Side-chain recognition between a nanobody and a DUF4177 protein

The target was a DUF4177 domain-containing protein from Rhodobacterales, and the binder was a nanobody, a single antibody domain whose main recognition loops are CDR1, CDR2 and CDR3.

Target sequence: MKNMLTYALCAVALSLTLSLPTTASAAECYADYKAKKDAPLRLHYGVVVLQNGCDKASAQREVAARIGQDGWTLLNVLSVFDSSQLAGKEASAGQFYLRY

Starting nanobody sequence: QVQLVESGGGSVQAGGSLRLSCAASGNISRIIEMGWFRQAPGKEREGVAALLVDDGDSYYADSVKGRFTVSLDNAKNTVYLQMNSLKPEDTALYYCAAEVSEESPRNGGYRYKEYWGQGTQVTVSA

Structure prediction before any mutation:
Amino acid sequence: MKNMLTYALCAVALSLTLSLPTTASAAECYADYKAKKDAPLRLHYGVVVLQNGCDKASAQREVAARIGQDGWTLLNVLSVFDSSQLAGKEASAGQFYLRY
Amino acid sequence: QVQLVESGGGSVQAGGSLRLSCAASGNISRIIEMGWFRQAPGKEREGVAALLVDDGDSYYADSVKGRFTVSLDNAKNTVYLQMNSLKPEDTALYYCAAEVSEESPRNGGYRYKEYWGQGTQVTVSA
Repeated sequence: MKNMLTYALCAVALSLTLSLPTTASAAECYADYKAKKDAPLRLHYGVVVLQNGCDKASAQREVAARIGQDGWTLLNVLSVFDSSQLAGKEASAGQFYLRY
Repeated sequence: QVQLVESGGGSVQAGGSLRLSCAASGNISRIIEMGWFRQAPGKEREGVAALLVDDGDSYYADSVKGRFTVSLDNAKNTVYLQMNSLKPEDTALYYCAAEVSEESPRNGGYRYKEYWGQGTQVTVSA
């Protein structure tokens, strides 16, 4: 009987912490960026959805890591924006639109 | 279909200049990137210069920086490579390549395709 009261308190505490809001639900953040490869020399313009913050410094780290897995080097992040500014970017980004 | 045709190759003495052209024709919706590549005898093909069309940004191999300039004429769908201060090591077959974005008629999405020219010879004598 001692352990049943302990489990009830732990369950309530876990449920309260799981119900606490996080910042992850608020922002639809995107970045557009430029990248290069060297073998062969190629460039691309791309668009990604950001998962780790909506500031340019965070975007630069996140984009560099994600595209780097496919051998791309980030040149720079151009802007960080919400979904209202996605229009027209698919035509410019081509295959690199929301790819990474 | 898109076709790329290079021109402007030839023979020149070291220190000279050449201007290559690459004319794109066919059913072109949007050119995203154009680049120049070269292959010398017995060597692997290497990238020389590339251009992102929408931004006008250009990028160069270290071996050609300050000597070569890539540019675009949007009205003619033509990319140029101005090659100055040419060296014998610049001797190669030069290729144009383009990445083109094509709108898919069935789904409203986009496809990309890469097109290559046949190449134009550049020979630089000492």

The site comprised a strand surface, including target residues K34, R42 to Y45 and L75, and a short helix from E90 to A93 that ran into a loop at G94 and Q95. Residues were numbered sequentially along each chain, rather than by an antibody convention.

All structures and binding outcomes described here came from computational prediction, and none was measured. Each variant was made from the best design so far, the running best, and compared with it. That was initially the starting nanobody, which could not be placed reliably on the target.

The first variant, E33I in CDR1, was classified as strongly affinity-enhancing in the prediction. The binder now took up a defined position, with I33 resting against target L43. Glutamate is costly to bury beside a hydrocarbon side chain, so replacing it with isoleucine probably removed a penalty while adding a nonpolar contact. This variant became the running best.

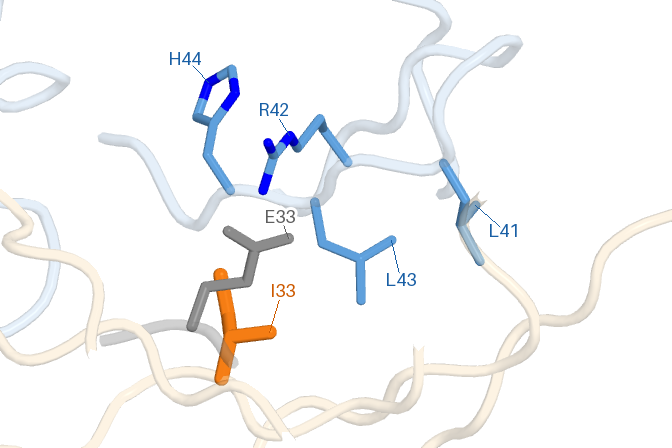
E33I near target L41, R42, L43 and H44, with the old side chain gray, the new one orange and target residues blue. Dashes in these pictures mark polar contacts in a single prediction; the text follows the consensus of the predictions, so the two can differ.

After E102V/Y112L in CDR3, the binder showed a predicted gain in affinity over the running best. Position 102 made no lasting target contact with either side chain. Y112 had hydrogen-bonded to the backbone of target S92 and lain along A93 to F96, whereas L112 kept only the contact with G94 and a backbone hydrogen bond to Q95. Binder Y110 lost its own backbone bond to Q95, while binder L52 gained contact with target L43. The smaller leucine may have let the binder settle differently, but neither edit could be credited alone. Both were carried forward.

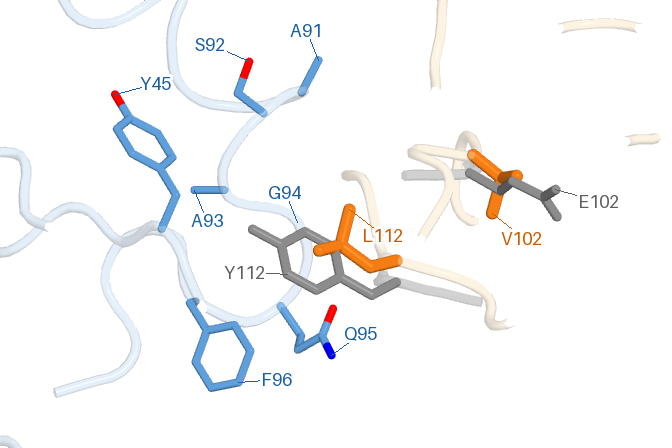
Y112L and E102V, shown with target Y45 and the stretch from A91 to F96.

Y110T/L112P was expected to weaken binding greatly. The binder adopted a different pose. In place of Y110 lying against target E90 and A91, T110 made a backbone hydrogen bond to K89, and P112 left G94 and Q95 for Y45 and S92. Threonine lacks a broad ring, and proline restricts the backbone and has no amide hydrogen to donate, so either could have disturbed CDR3. The pair was discarded.

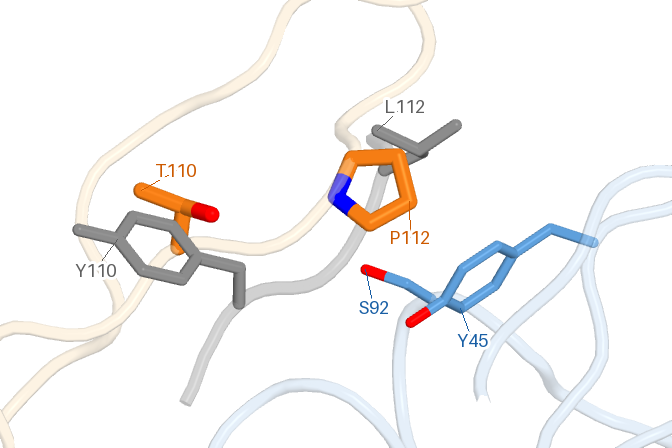
L112P and Y110T near target Y45 and S92, with the old binder laid onto the new pose.

With Y110F alone, the binder's predicted engagement with the target was preserved. Phenylalanine covered target E90 and A91 as tyrosine had, and a backbone hydrogen bond to Q95 returned without evident benefit. The tyrosine hydroxyl therefore seemed dispensable. The running best kept Y110.

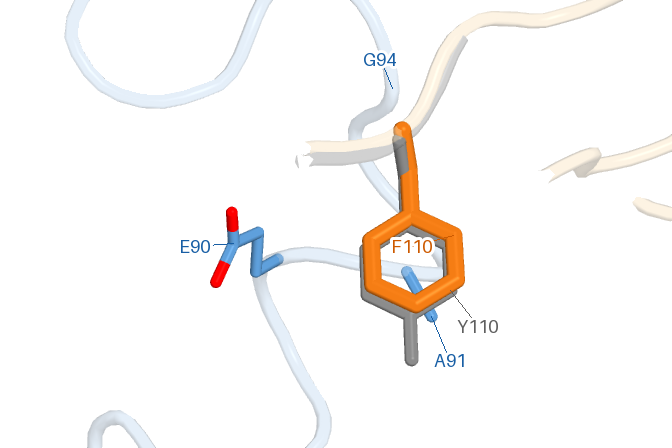
Y110F beside target E90, A91 and G94.

The S101R variant, set against the running best, was modelled as a far weaker binder. S101 in CDR3 had hydrogen-bonded to the backbone of target A91, and with arginine no reliable placement was found. Serine reaches a backbone only at close range, which probably left too little room for a long, charged replacement. Serine was retained.

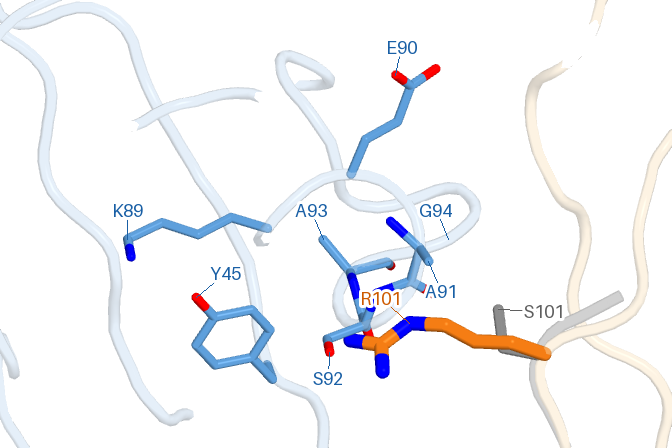
S101R near target Y45 and K89 to G94, with the variant laid onto the earlier design's pose.

The L52G variant in CDR2 showed much poorer predicted binding. Leucine had leaned on target K34 and L43, while glycine made no persistent contact. Binder D57 also lost its salt bridge to K34, and binder Y59 its hydrogen bond to the same lysine. Removing the side chain plausibly left a gap and loosened the surrounding loop. The edit was dropped.

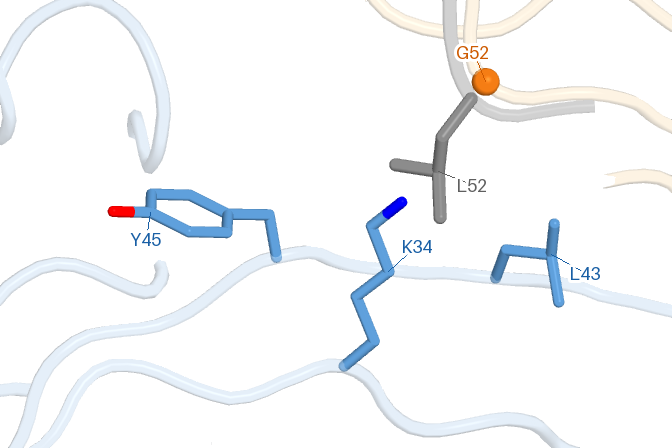
L52G with target K34, L43 and Y45.

Y110H/R111Y was predicted to be strongly affinity-reducing. H110 still lay against target E90 and A91, and position 111 remained marginal, with arginine grazing G94 and Q95 and tyrosine only Q95. Binder L52 lost contact with target L43. The smaller, more polar histidine ring may have been a poorer cover for the helix, but these modest contact changes did not explain so large a loss. Neither edit was kept.

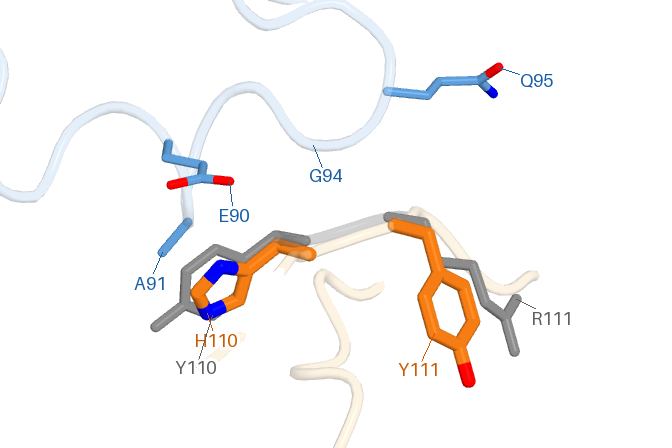
Y110H and R111Y with target E90, A91, G94 and Q95.

After Y59I in CDR2, the model indicated a loss in affinity relative to the running best. Tyrosine had hydrogen-bonded to target K34 and lain against L43 and L75. Isoleucine touched K36 and L75 in an altered pose. A shorter, branched side chain apparently could not span the same surface, although the effects of losing the ring and the hydroxyl were not separated. Y59 stayed.

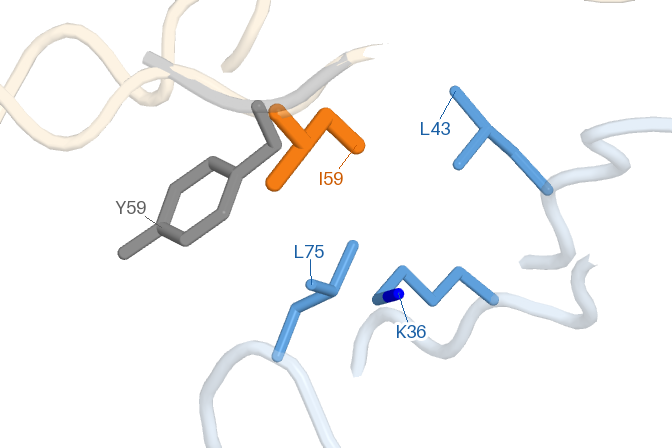
Y59I near target K36, L43 and L75, with the old binder laid onto the new pose.

I32S/Y110F was expected to weaken binding severely. I32 in CDR1 had rested on target S92, and Y110 on E90 and A91, but the variant had no dependable binding position. Because Y110F alone had been neutral in the same background, I32S was the likely cause. A small, polar serine presumably could not replace the bulk of isoleucine against the helix. The variant was set aside.

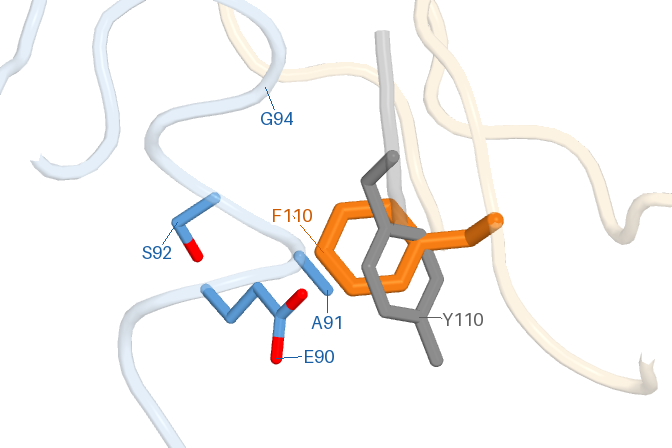
Y110F near target E90, A91, S92 and G94, with the variant laid onto the earlier design's pose.

When the binder took on I32F/Y110K, its predicted engagement was greatly impaired. The same helix contacts were at stake, and again the complex could not be modelled with confidence. Phenylalanine may have been too bulky at 32, or lysine a poor substitute for the flat ring at 110, despite the acidic target E90 nearby. Neither edit was tested alone, and neither was adopted.

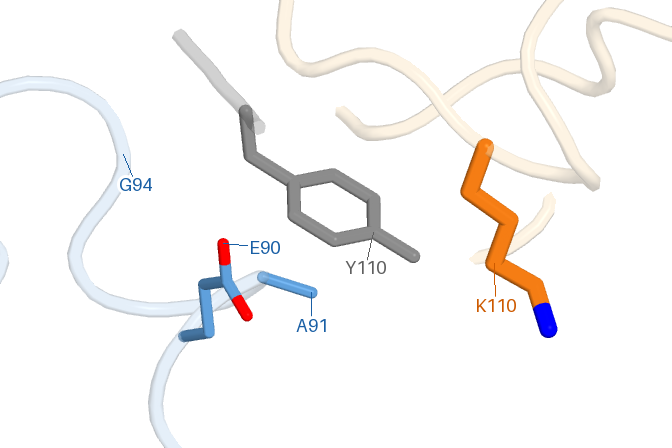
Y110K near target E90, A91 and G94, with the variant laid onto the earlier design's pose.

The D55M variant in CDR2 was computed to bind about as well as the running best. Aspartate had formed a salt bridge with target K34, whereas methionine lay against K34, Y45 and L78. Binder Y110 regained its backbone bond to Q95, and binder L52 lost contact with L43. New nonpolar contacts may have roughly offset what was given up. D55 remained in place.

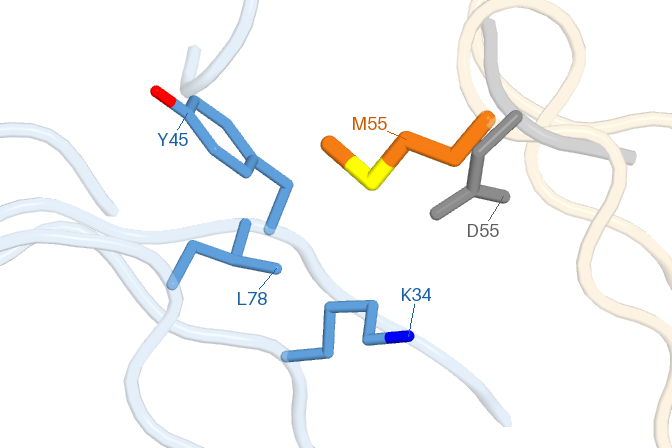
D55M with target K34, Y45 and L78.

The L52F variant showed better predicted binding. Phenylalanine kept leucine's contacts with target K34 and L43 and extended to H44 and L75. The larger, flat side chain probably filled this part of the strand surface more completely. Binder Y59 lost its hydrogen bond to K34, which suggested that this bond was not essential. The variant became the running best.

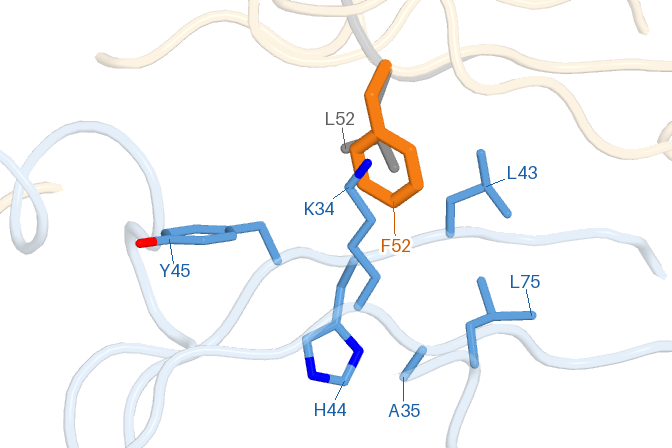
L52F with target K34, A35, L43, H44, Y45 and L75.

F52Q/R111K was classified by the prediction as strongly affinity-reducing. Glutamine touched and hydrogen-bonded to target K34 but gave up L43, H44 and L75, and binder I32 came away from target S92. Lysine at 111 only skimmed G94 and Q95, as arginine had. The contacts pointed toward the loss of the ring at 52, though a contribution from R111K could not be excluded. Both edits were discarded.

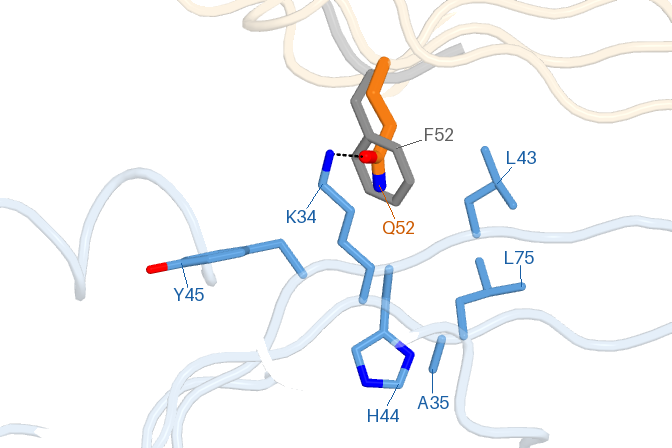
F52Q with target K34, A35, L43, H44, Y45 and L75.

After Y110L/L112A, the binder showed a large predicted loss in affinity. L110 still met target E90 and A91, but A112 merely brushed G94 and Q95 and lacked the earlier backbone hydrogen bond. New contacts from binder I33 to target H44 and from binder S101 to target A91 did not compensate. Shrinking both side chains may have loosened CDR3 against the helix and loop, with the share of each unknown. The running best was unchanged.

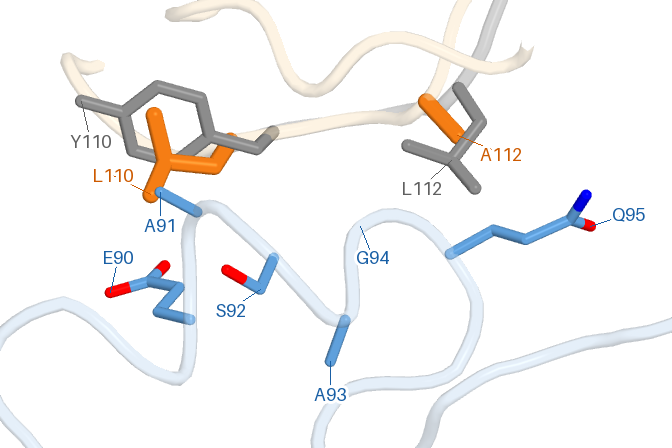
Y110L and L112A beside target residues E90 to Q95.

F52I was expected to weaken binding greatly. Isoleucine retained only the contact with target K34, even though hydrogen bonds returned between binder Y59 and K34 and between binder Y110 and Q95. Since leucine had reached L43 from this position and isoleucine did not, shape appeared to matter as well as hydrophobicity. F52 was retained.

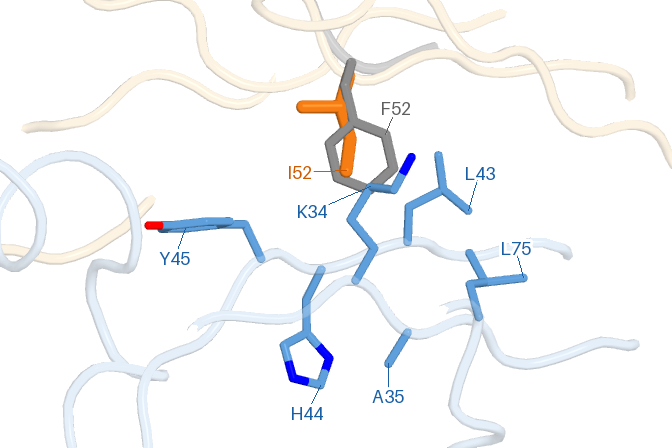
F52I with target K34, A35, L43, H44, Y45 and L75.

With I33L/E99N, the binder's modelled engagement was preserved. L33 rested against target L43 much as isoleucine had. In CDR3, E99 had formed a salt bridge with target R42, whereas asparagine made no consistent contact. Both changes seemed tolerable, unless their effects cancelled. The pair was not carried forward.

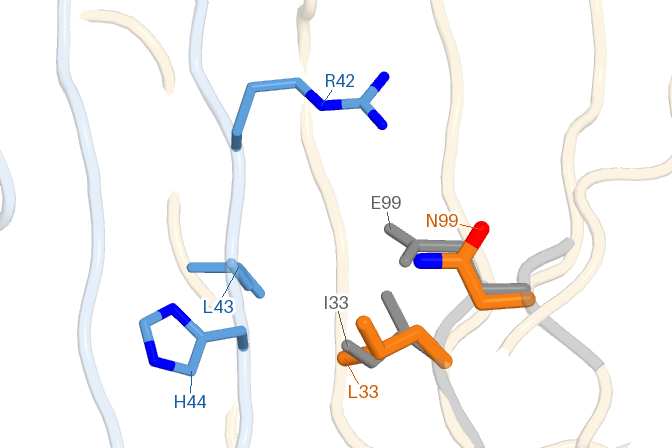
I33L and E99N with target R42, L43 and H44.

The E99D variant, set against the running best, was predicted to be an equivalent binder. The shorter aspartate lost the salt bridge to target R42 and only grazed L43. This single edit supported the inference that the bridge contributed little, perhaps because binder E114 also paired with R42 in the running best. E99 was kept.

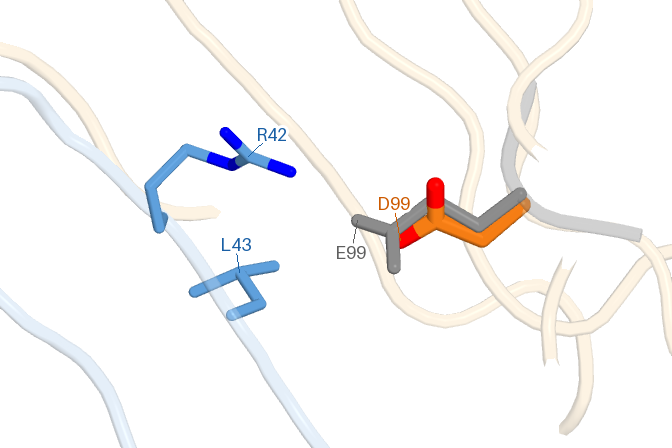
E99D with target R42 and L43.

The best design overall carried E33I/L52F/E102V/Y112L. It was predicted to bind far better than the starting nanobody, and its interface was modelled with confidence.

Final nanobody sequence: QVQLVESGGGSVQAGGSLRLSCAASGNISRIIIMGWFRQAPGKEREGVAALFVDDGDSYYADSVKGRFTVSLDNAKNTVYLQMNSLKPEDTALYYCAAEVSVESPRNGGYRLKEYWGQGTQVTVSA

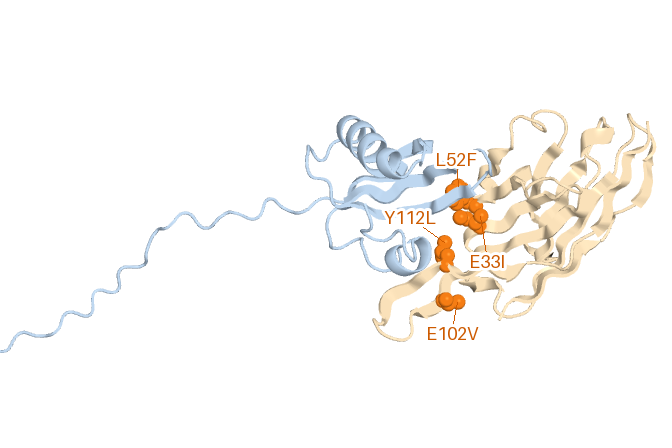
The whole final complex, with the target pale blue, the binder pale orange and side chains that differ from the start as orange spheres.

Taken together, the predictions favored a nonpolar cover over target L43 and its neighbors, supplied by binder I33, A50, F52 and Y59. Position 33 suited isoleucine, and apparently leucine, rather than glutamate. Position 52 did best with phenylalanine, less well with leucine and poorly with glycine, isoleucine or, in a paired edit, glutamine. Position 59 preferred tyrosine to isoleucine.

Against the target helix and loop, the predictions favored isoleucine at binder position 32, a small hydrogen-bonding serine at 101, tyrosine or phenylalanine at 110 and leucine at 112. They argued against arginine at 101 and probably serine at 32. Other replacements at 32 and 110 to 112 fared badly in the later pairs, so their individual costs remained uncertain.

The target's basic residues met binder D55 at K34, and binder E99, E114 and framework F37 at R42. The salt bridges from 55 and 99 could each be given up at little predicted cost, while E114 and F37 went untested. Overall, the predictions favored well-fitted nonpolar and aromatic side chains, and disfavored trading that fit for an extra hydrogen bond.